# Substitutions in a minibinder against a DUF3617 domain-containing protein

A tryptophan stands out from one strand of the target, a DUF3617 domain-containing protein from Alphaproteobacteria, offering a binder both a broad nonpolar face and a hydrogen bond donor. The binder considered here is a helical miniprotein of 63 residues. All structures and outcomes below are computed predictions, and none has been tested in the laboratory.

Target sequence: MRAVFLPIVLGILASPASAQSLQVVGYSGYLGEWELTATVTETASGPIKEYSGPLTMKHIGVCTQDGPEEKTGEMRFQVSASSSQLNATFSLPGVECTYSGRLSDSYTGTMKCPDRQAVPLKLWLR

Starting binder sequence: SVEGFKEHLKRIKKYLTLKEFEEMLEEMLENFAEFAKESEENRREYIIAQRALEEVKEERRRQ

The tryptophan is Trp124, and the starting binder meets it with Leu16, Glu20, Glu23 and Met24. The binder's first two helices also cover the target's Tyr27, on a strand, and Tyr30, Leu31 and Ile60, in loops. Each step alters the running best, initially the starting design, and is compared with it.

## Step 1: Y15V

Y15V, in the first helix, is predicted to bind far better. Tyr15 lies against the target's Glu35 while its backbone forms a hydrogen bond with Arg126. Valine keeps only the backbone bond, and the binder's Glu27 also loses its packing against the target's Lys122. These contacts do not explain the gain. The variant becomes the running best.

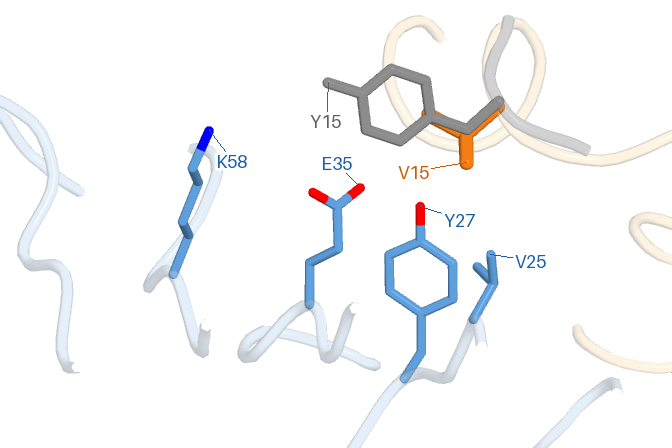
Y15V near the target's Tyr27 and Glu35, with the old side chain in gray, the new one in orange and target residues in blue. Dashes in these pictures mark polar contacts in a single prediction; the description keeps to bonds found in a majority of the models.

## Step 2: G4A

G4A, early in the first helix, leaves the ranking about the same. Gly4 only grazes the target's Gly61, and alanine makes no lasting contact; the binder's Arg11 also leaves the target's Ile60. Alanine generally suits a helix better than glycine, but no benefit shows here, and Gly4 stays.

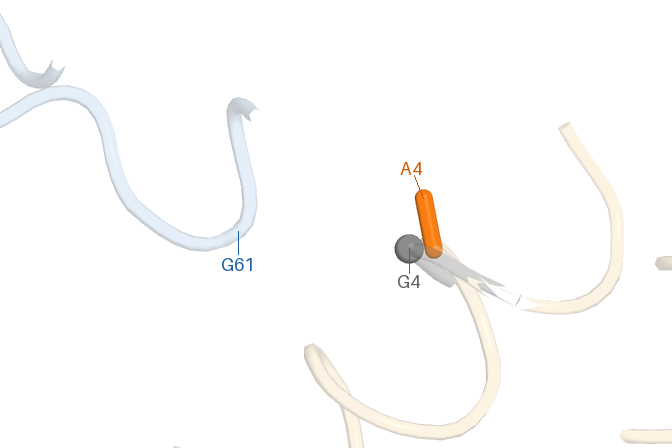
G4A beside the target's Gly61.

## Step 3: E20W

The predicted effect of E20W, in the second helix, is strongly negative. Glu20 rests against the target's Trp124 and forms a salt bridge with Arg126, whereas the variant cannot be placed reliably on the target. Tryptophan removes the charge and adds bulk, and either could be responsible.

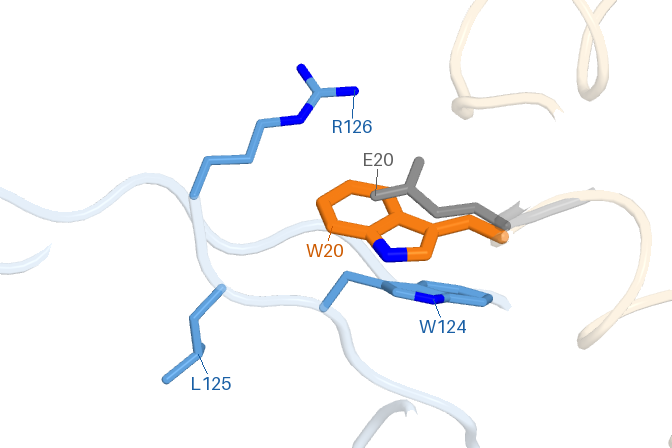
E20W with the target's Trp124, Leu125 and Arg126.

## Step 4: F5V and E23H

Together, F5V in the first helix and E23H in the second rank much lower. In the running best, Phe5 leans on the target's Leu31, which valine scarcely reaches. Glu23 forms a hydrogen bond with the target's Trp124 while lying close to the like-charged Asp105; histidine bonds to Asp105 instead.

The binder's Met24 also loses Trp124, and its Glu27 exchanges a hydrogen bond to Thr108 for packing against Lys122. A looser hold on Leu31 and Trp124 is a plausible cause, but the shares of the two substitutions cannot be separated. Neither is kept.

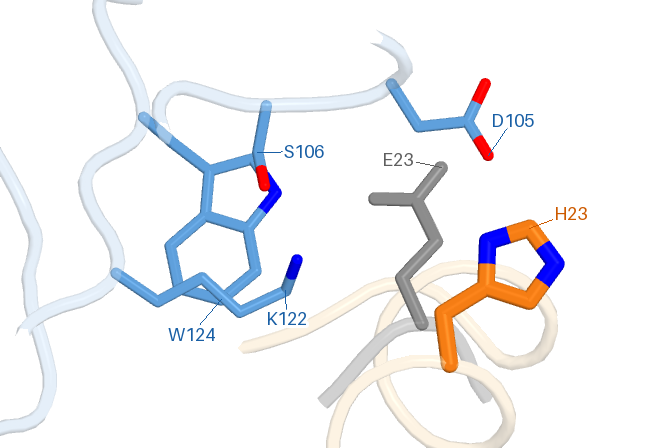
E23H among the target's Asp105, Lys122 and Trp124.

## Step 5: R11K and E23H

Pairing R11K with E23H is predicted to diminish binding greatly. Arg11, in the first helix, forms a salt bridge with the target's Glu35, touches Ile60 and sits near the positive Lys58. Although lysine preserves the charge, the variant has no dependable binding arrangement. Suspicion falls on E23H, shared with the previous step, but neither step tests it alone.

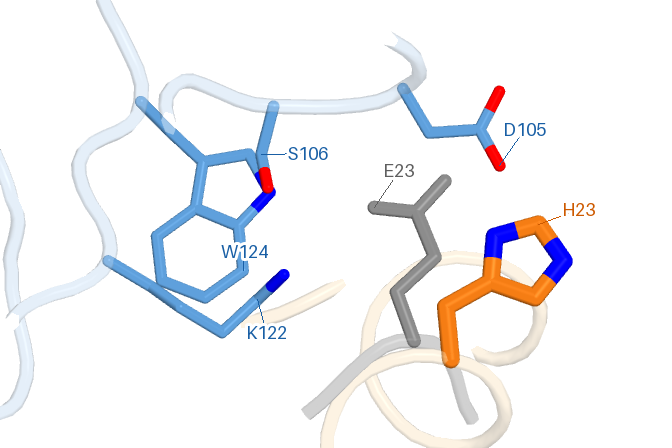
E23H, from the variant that also carries R11K, near the target's Asp105 and Trp124.

## Step 6: E20Y

With E20Y, the design is predicted to bind far worse, and its position on the target becomes uncertain. Both aromatic replacements have now fared poorly despite the neighboring ring of the target's Trp124. This suggests that a large ring cannot stand in for a slender acid able to pair with Arg126. Glu20 stays.

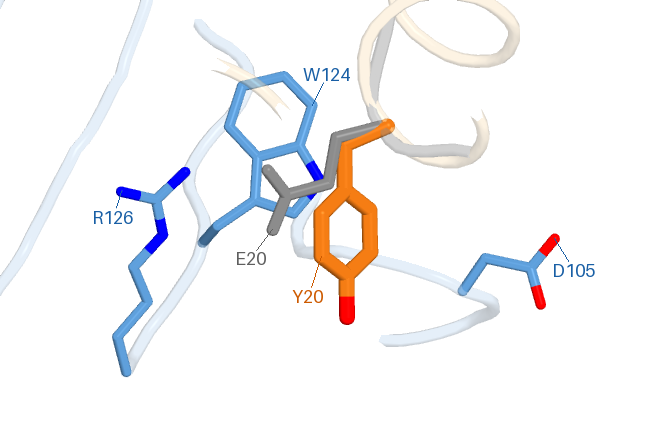
E20Y, laid onto the earlier design's pose, with the target's Trp124 and Arg126.

## Step 7: M28F

M28F, in the second helix, ranks much lower. Met28 nestles against the target's Leu31, and with phenylalanine no trustworthy complex emerges. Both side chains are nonpolar, so shape is the likely difficulty: methionine can bend into spaces that exclude a rigid ring. The running best still carries only Y15V.

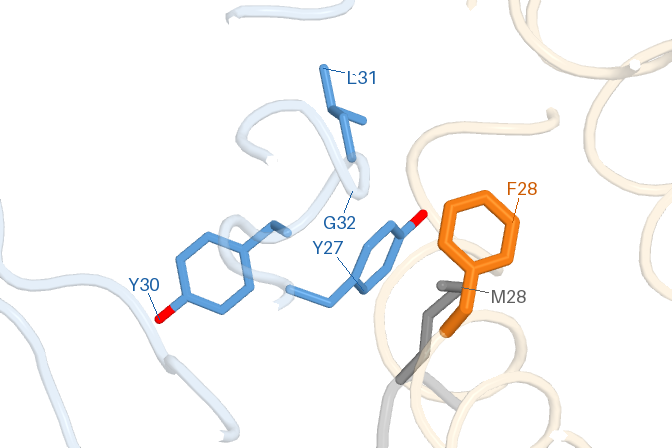
M28F near the target's Tyr27, Tyr30 and Leu31.

## Step 8: I47E and A49I

I47E and A49I, both in the third helix, are predicted to boost binding greatly. Position 47 has no persistent contact with the target before or after, while Ile49 just reaches the target's Leu31, which alanine did not. Elsewhere, the binder's Met24 and Glu27 both gain packing against the target's Lys122.

With so little direct contact, the pair may act by adjusting how the binder's helices sit together, though neither substitution can be credited alone. Both enter the running best.

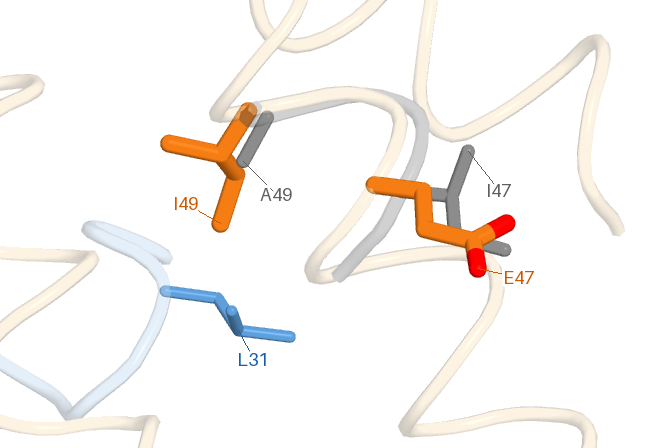
A49I and I47E with the target's Leu31.

## Step 9: L16S and E23R

The combination of L16S and E23R has a strongly negative predicted effect. Leu16, in the loop between the first two helices, spans the target's Tyr27 and Trp124. Serine offers little nonpolar surface for those rings, and arginine cannot accept a hydrogen bond from Trp124 as Glu23 can. Either loss could matter, but the modelled complex is too uncertain to tell. The pair is dropped.

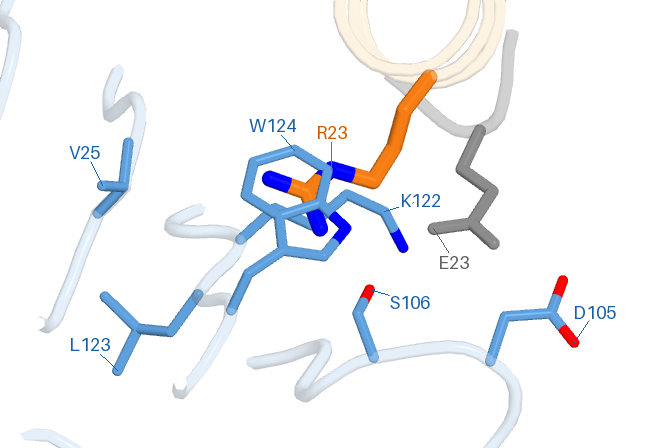
E23R, laid onto the earlier design's pose, near the target's Asp105, Lys122 and Trp124.

## Step 10: E23Y

On its own, E23Y is predicted to bind much worse. Tyrosine still touches the target's Asp105 and removes the pairing of like charges, but the hydrogen bond to Trp124 disappears. The binder's Met24 also parts from Trp124, and its Asn31 from Pro120.

Every variant that replaces Glu23 has ranked far lower, and this one isolates the position. The bond to Trp124, with the packing around it, appears to outweigh any repulsion from Asp105.

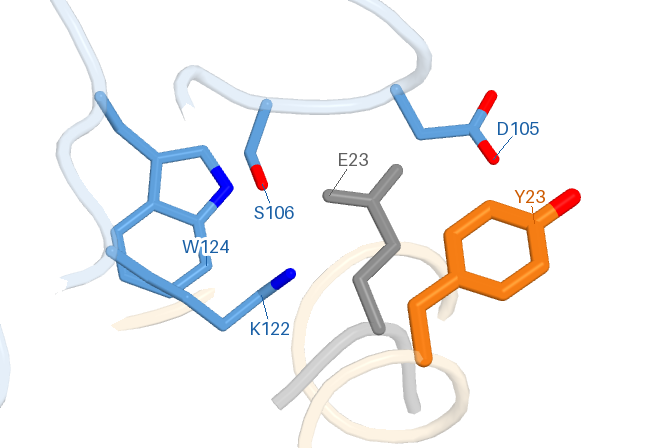
E23Y beside the target's Asp105 and Trp124.

## Step 11: I49D

I49D is predicted to diminish binding sharply. Ile49 only brushes the target's Leu31, yet with aspartate the binder finds no convincing placement. So light a contact hardly accounts for the drop. A charge in nonpolar surroundings, or aspartate's poor fit in helices, may instead disturb the binder itself.

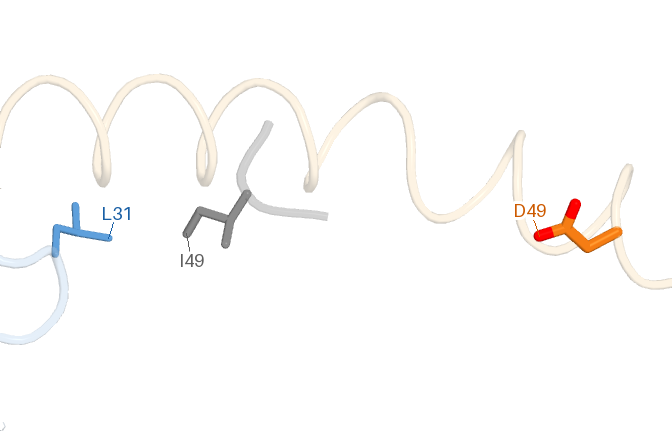
I49D, laid onto the earlier design's pose, with the target's Leu31.

## Step 12: I49L

The predicted effect of I49L is roughly neutral. Leucine makes the same glancing contact with the target's Leu31, although the binder's Glu27 loses its salt bridge to Lys122. Taken with the previous step, this suggests that nonpolar character matters more at position 49 than exact branching. Ile49 remains in the running best.

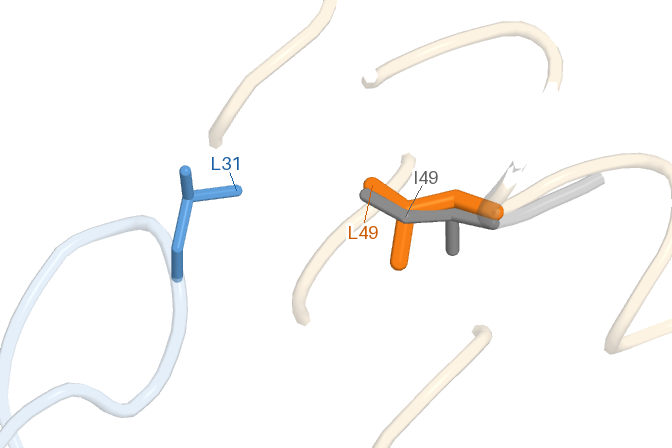
I49L next to the target's Leu31.

## Step 13: E27F

E27F, in the second helix, is predicted to bind better. Glu27 forms a hydrogen bond with the target's Thr108 and a salt bridge with Lys122, against which it also rests. Phenylalanine gives up both polar bonds and lies across Thr108, Pro120, Leu121 and Lys122.

Threonine and lysine offer nonpolar carbon as well as polar tips, and covering this patch with a ring probably repays the lost bonds, for which water would compete. E27F joins the running best.

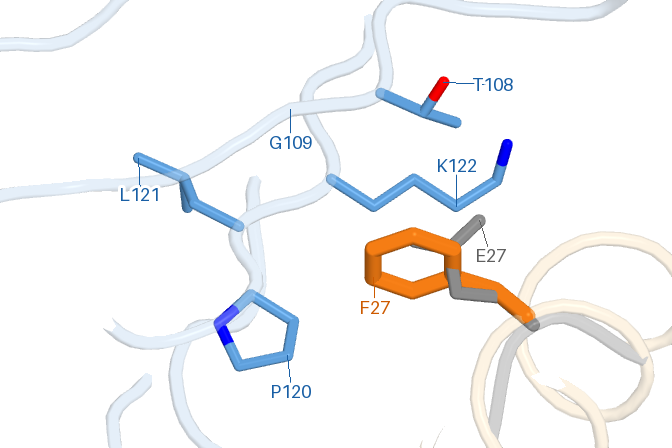
E27F with the target's Thr108, Pro120, Leu121 and Lys122.

## Step 14: L16K and F35S

The variant with L16K and F35S ranks far lower. Leu16 contacts the target's Tyr27 and Trp124, and Phe35, in the second helix, contacts Tyr30. With both made polar, no reliable binding geometry is found. Lost nonpolar cover for the target's rings is a reasonable explanation, although either substitution might dominate. Neither is carried forward.

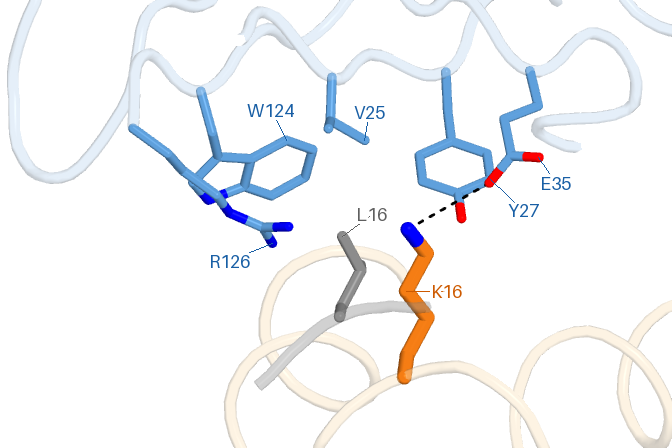
L16K near the target's Tyr27, Glu35 and Trp124.

## Step 15: V15N and L16Y

V15N with L16Y is predicted to bind much worse. Asn15 makes only faint contact with the target's Arg126, without the backbone hydrogen bond. Tyr16 leaves the target's Tyr27 and Trp124 to touch Val25 and form a hydrogen bond with Glu35.

The changes spread. The binder's His8 trades its contact with Ile60 and its bond to the Leu31 backbone for packing and a hydrogen bond with Tyr27. Its Phe27 gains the target's Ser28, and its Glu23 no longer rests on Asp105. The new contacts apparently fail to make up for the old ones, and the pair is set aside.

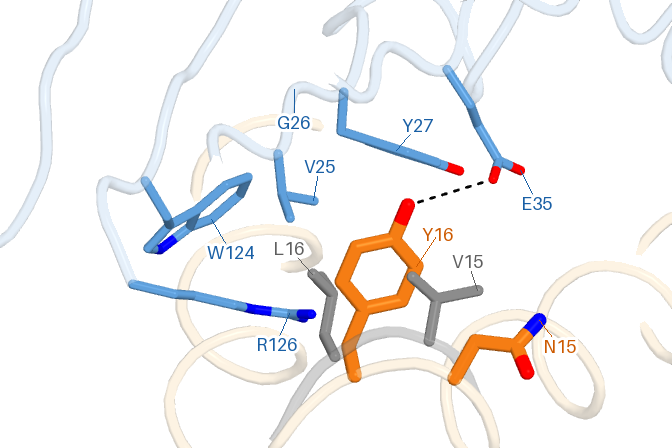
L16Y and V15N among the target's Val25, Tyr27, Glu35, Trp124 and Arg126.

## Step 16: R11L

R11L ranks about level with the running best. By this stage Arg11 no longer shows its salt bridge to the target's Glu35 and simply lies near the like-charged Lys58. Leucine removes that charge and lightly touches Ile60. Neither side chain seems to contribute much here, and Arg11 is retained.

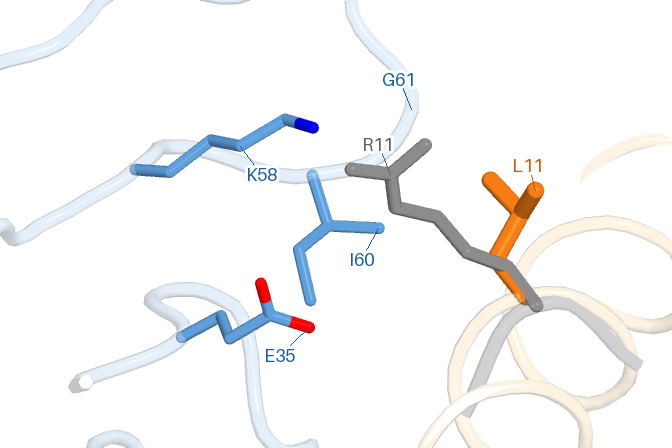
R11L near the target's Glu35, Lys58 and Ile60.

## Step 17: I12D

I12D, in the first helix, has a large negative predicted effect. Ile12 sits against the target's Tyr27 and Ile60. Aspartate keeps contact with Tyr27 and adds a hydrogen bond to it, but loses Ile60, while the binder's Met24 loses Lys122. The new bond probably cannot offset the reduced packing and the cost of drawing a charge out of water. Ile12 stays.

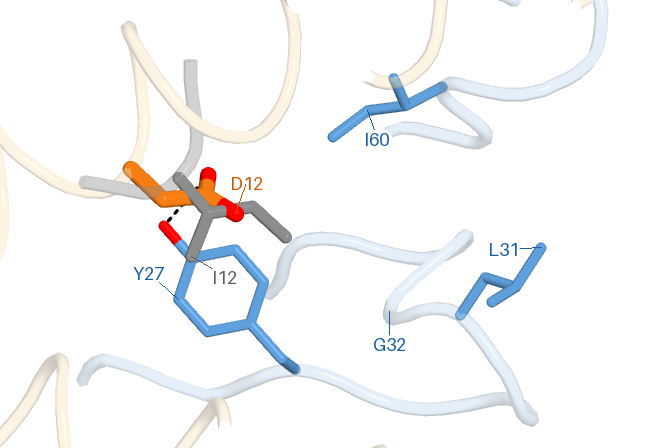
I12D with the target's Tyr27, Leu31 and Ile60.

## The design with Y15V, E27F, I47E and A49I

The best design overall is the one from step 13, which carries Y15V, E27F, I47E and A49I. It ranks far higher than the start, and its interface is predicted with confidence.

Final binder sequence: SVEGFKEHLKRIKKVLTLKEFEEMLEFMLENFAEFAKESEENRREYEIIQRALEEVKEERRRQ

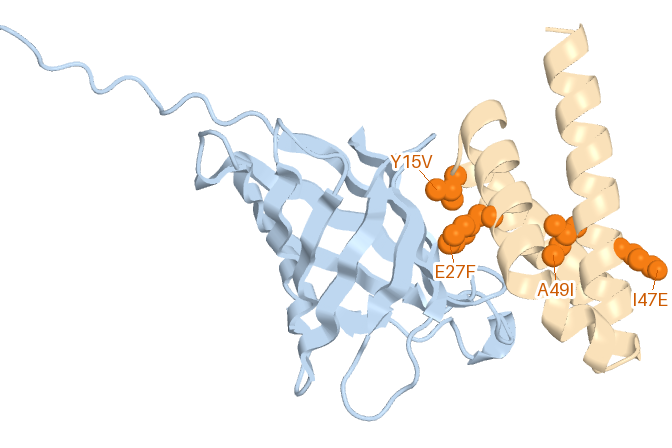
The whole final complex, with the target in pale blue, the binder in pale orange and the side chains that differ from the start as orange spheres.

## What the target wants from a binder

The predictions favor nonpolar side chains of suitable shape across the site. The binder's Ile12, Leu16 and Met24 together cover the target's Tyr27, Ile60 and Trp124. Its Phe5, Met28 and Phe32 gather around Leu31, and its Phe35 meets Tyr30. At position 27, phenylalanine is preferred to glutamate over the patch formed by Thr108, Pro120, Leu121 and Lys122. Single substitutions support the choices at positions 12, 27 and 28; the others rest on paired substitutions or on contacts alone.

They also favor keeping particular polar contacts: the binder's Glu20 paired with the target's Arg126, and its Glu23 bonded to Trp124, even with Asp105 nearby. At position 15, where the backbone bonds to Arg126, valine is much preferred to tyrosine. In the third helix, Glu47 is favored together with isoleucine or leucine at 49. Positions 4 and 11 tolerate the single substitutions tried.

The predictions argue against aromatic rings at binder positions 20, 23 and 28, aspartate at 12 or 49, and probably polar replacements for Leu16. On this surface, they give little reason to trade away established contacts around Tyr27 and Trp124 for a new hydrogen bond or the relief of a like-charge pair.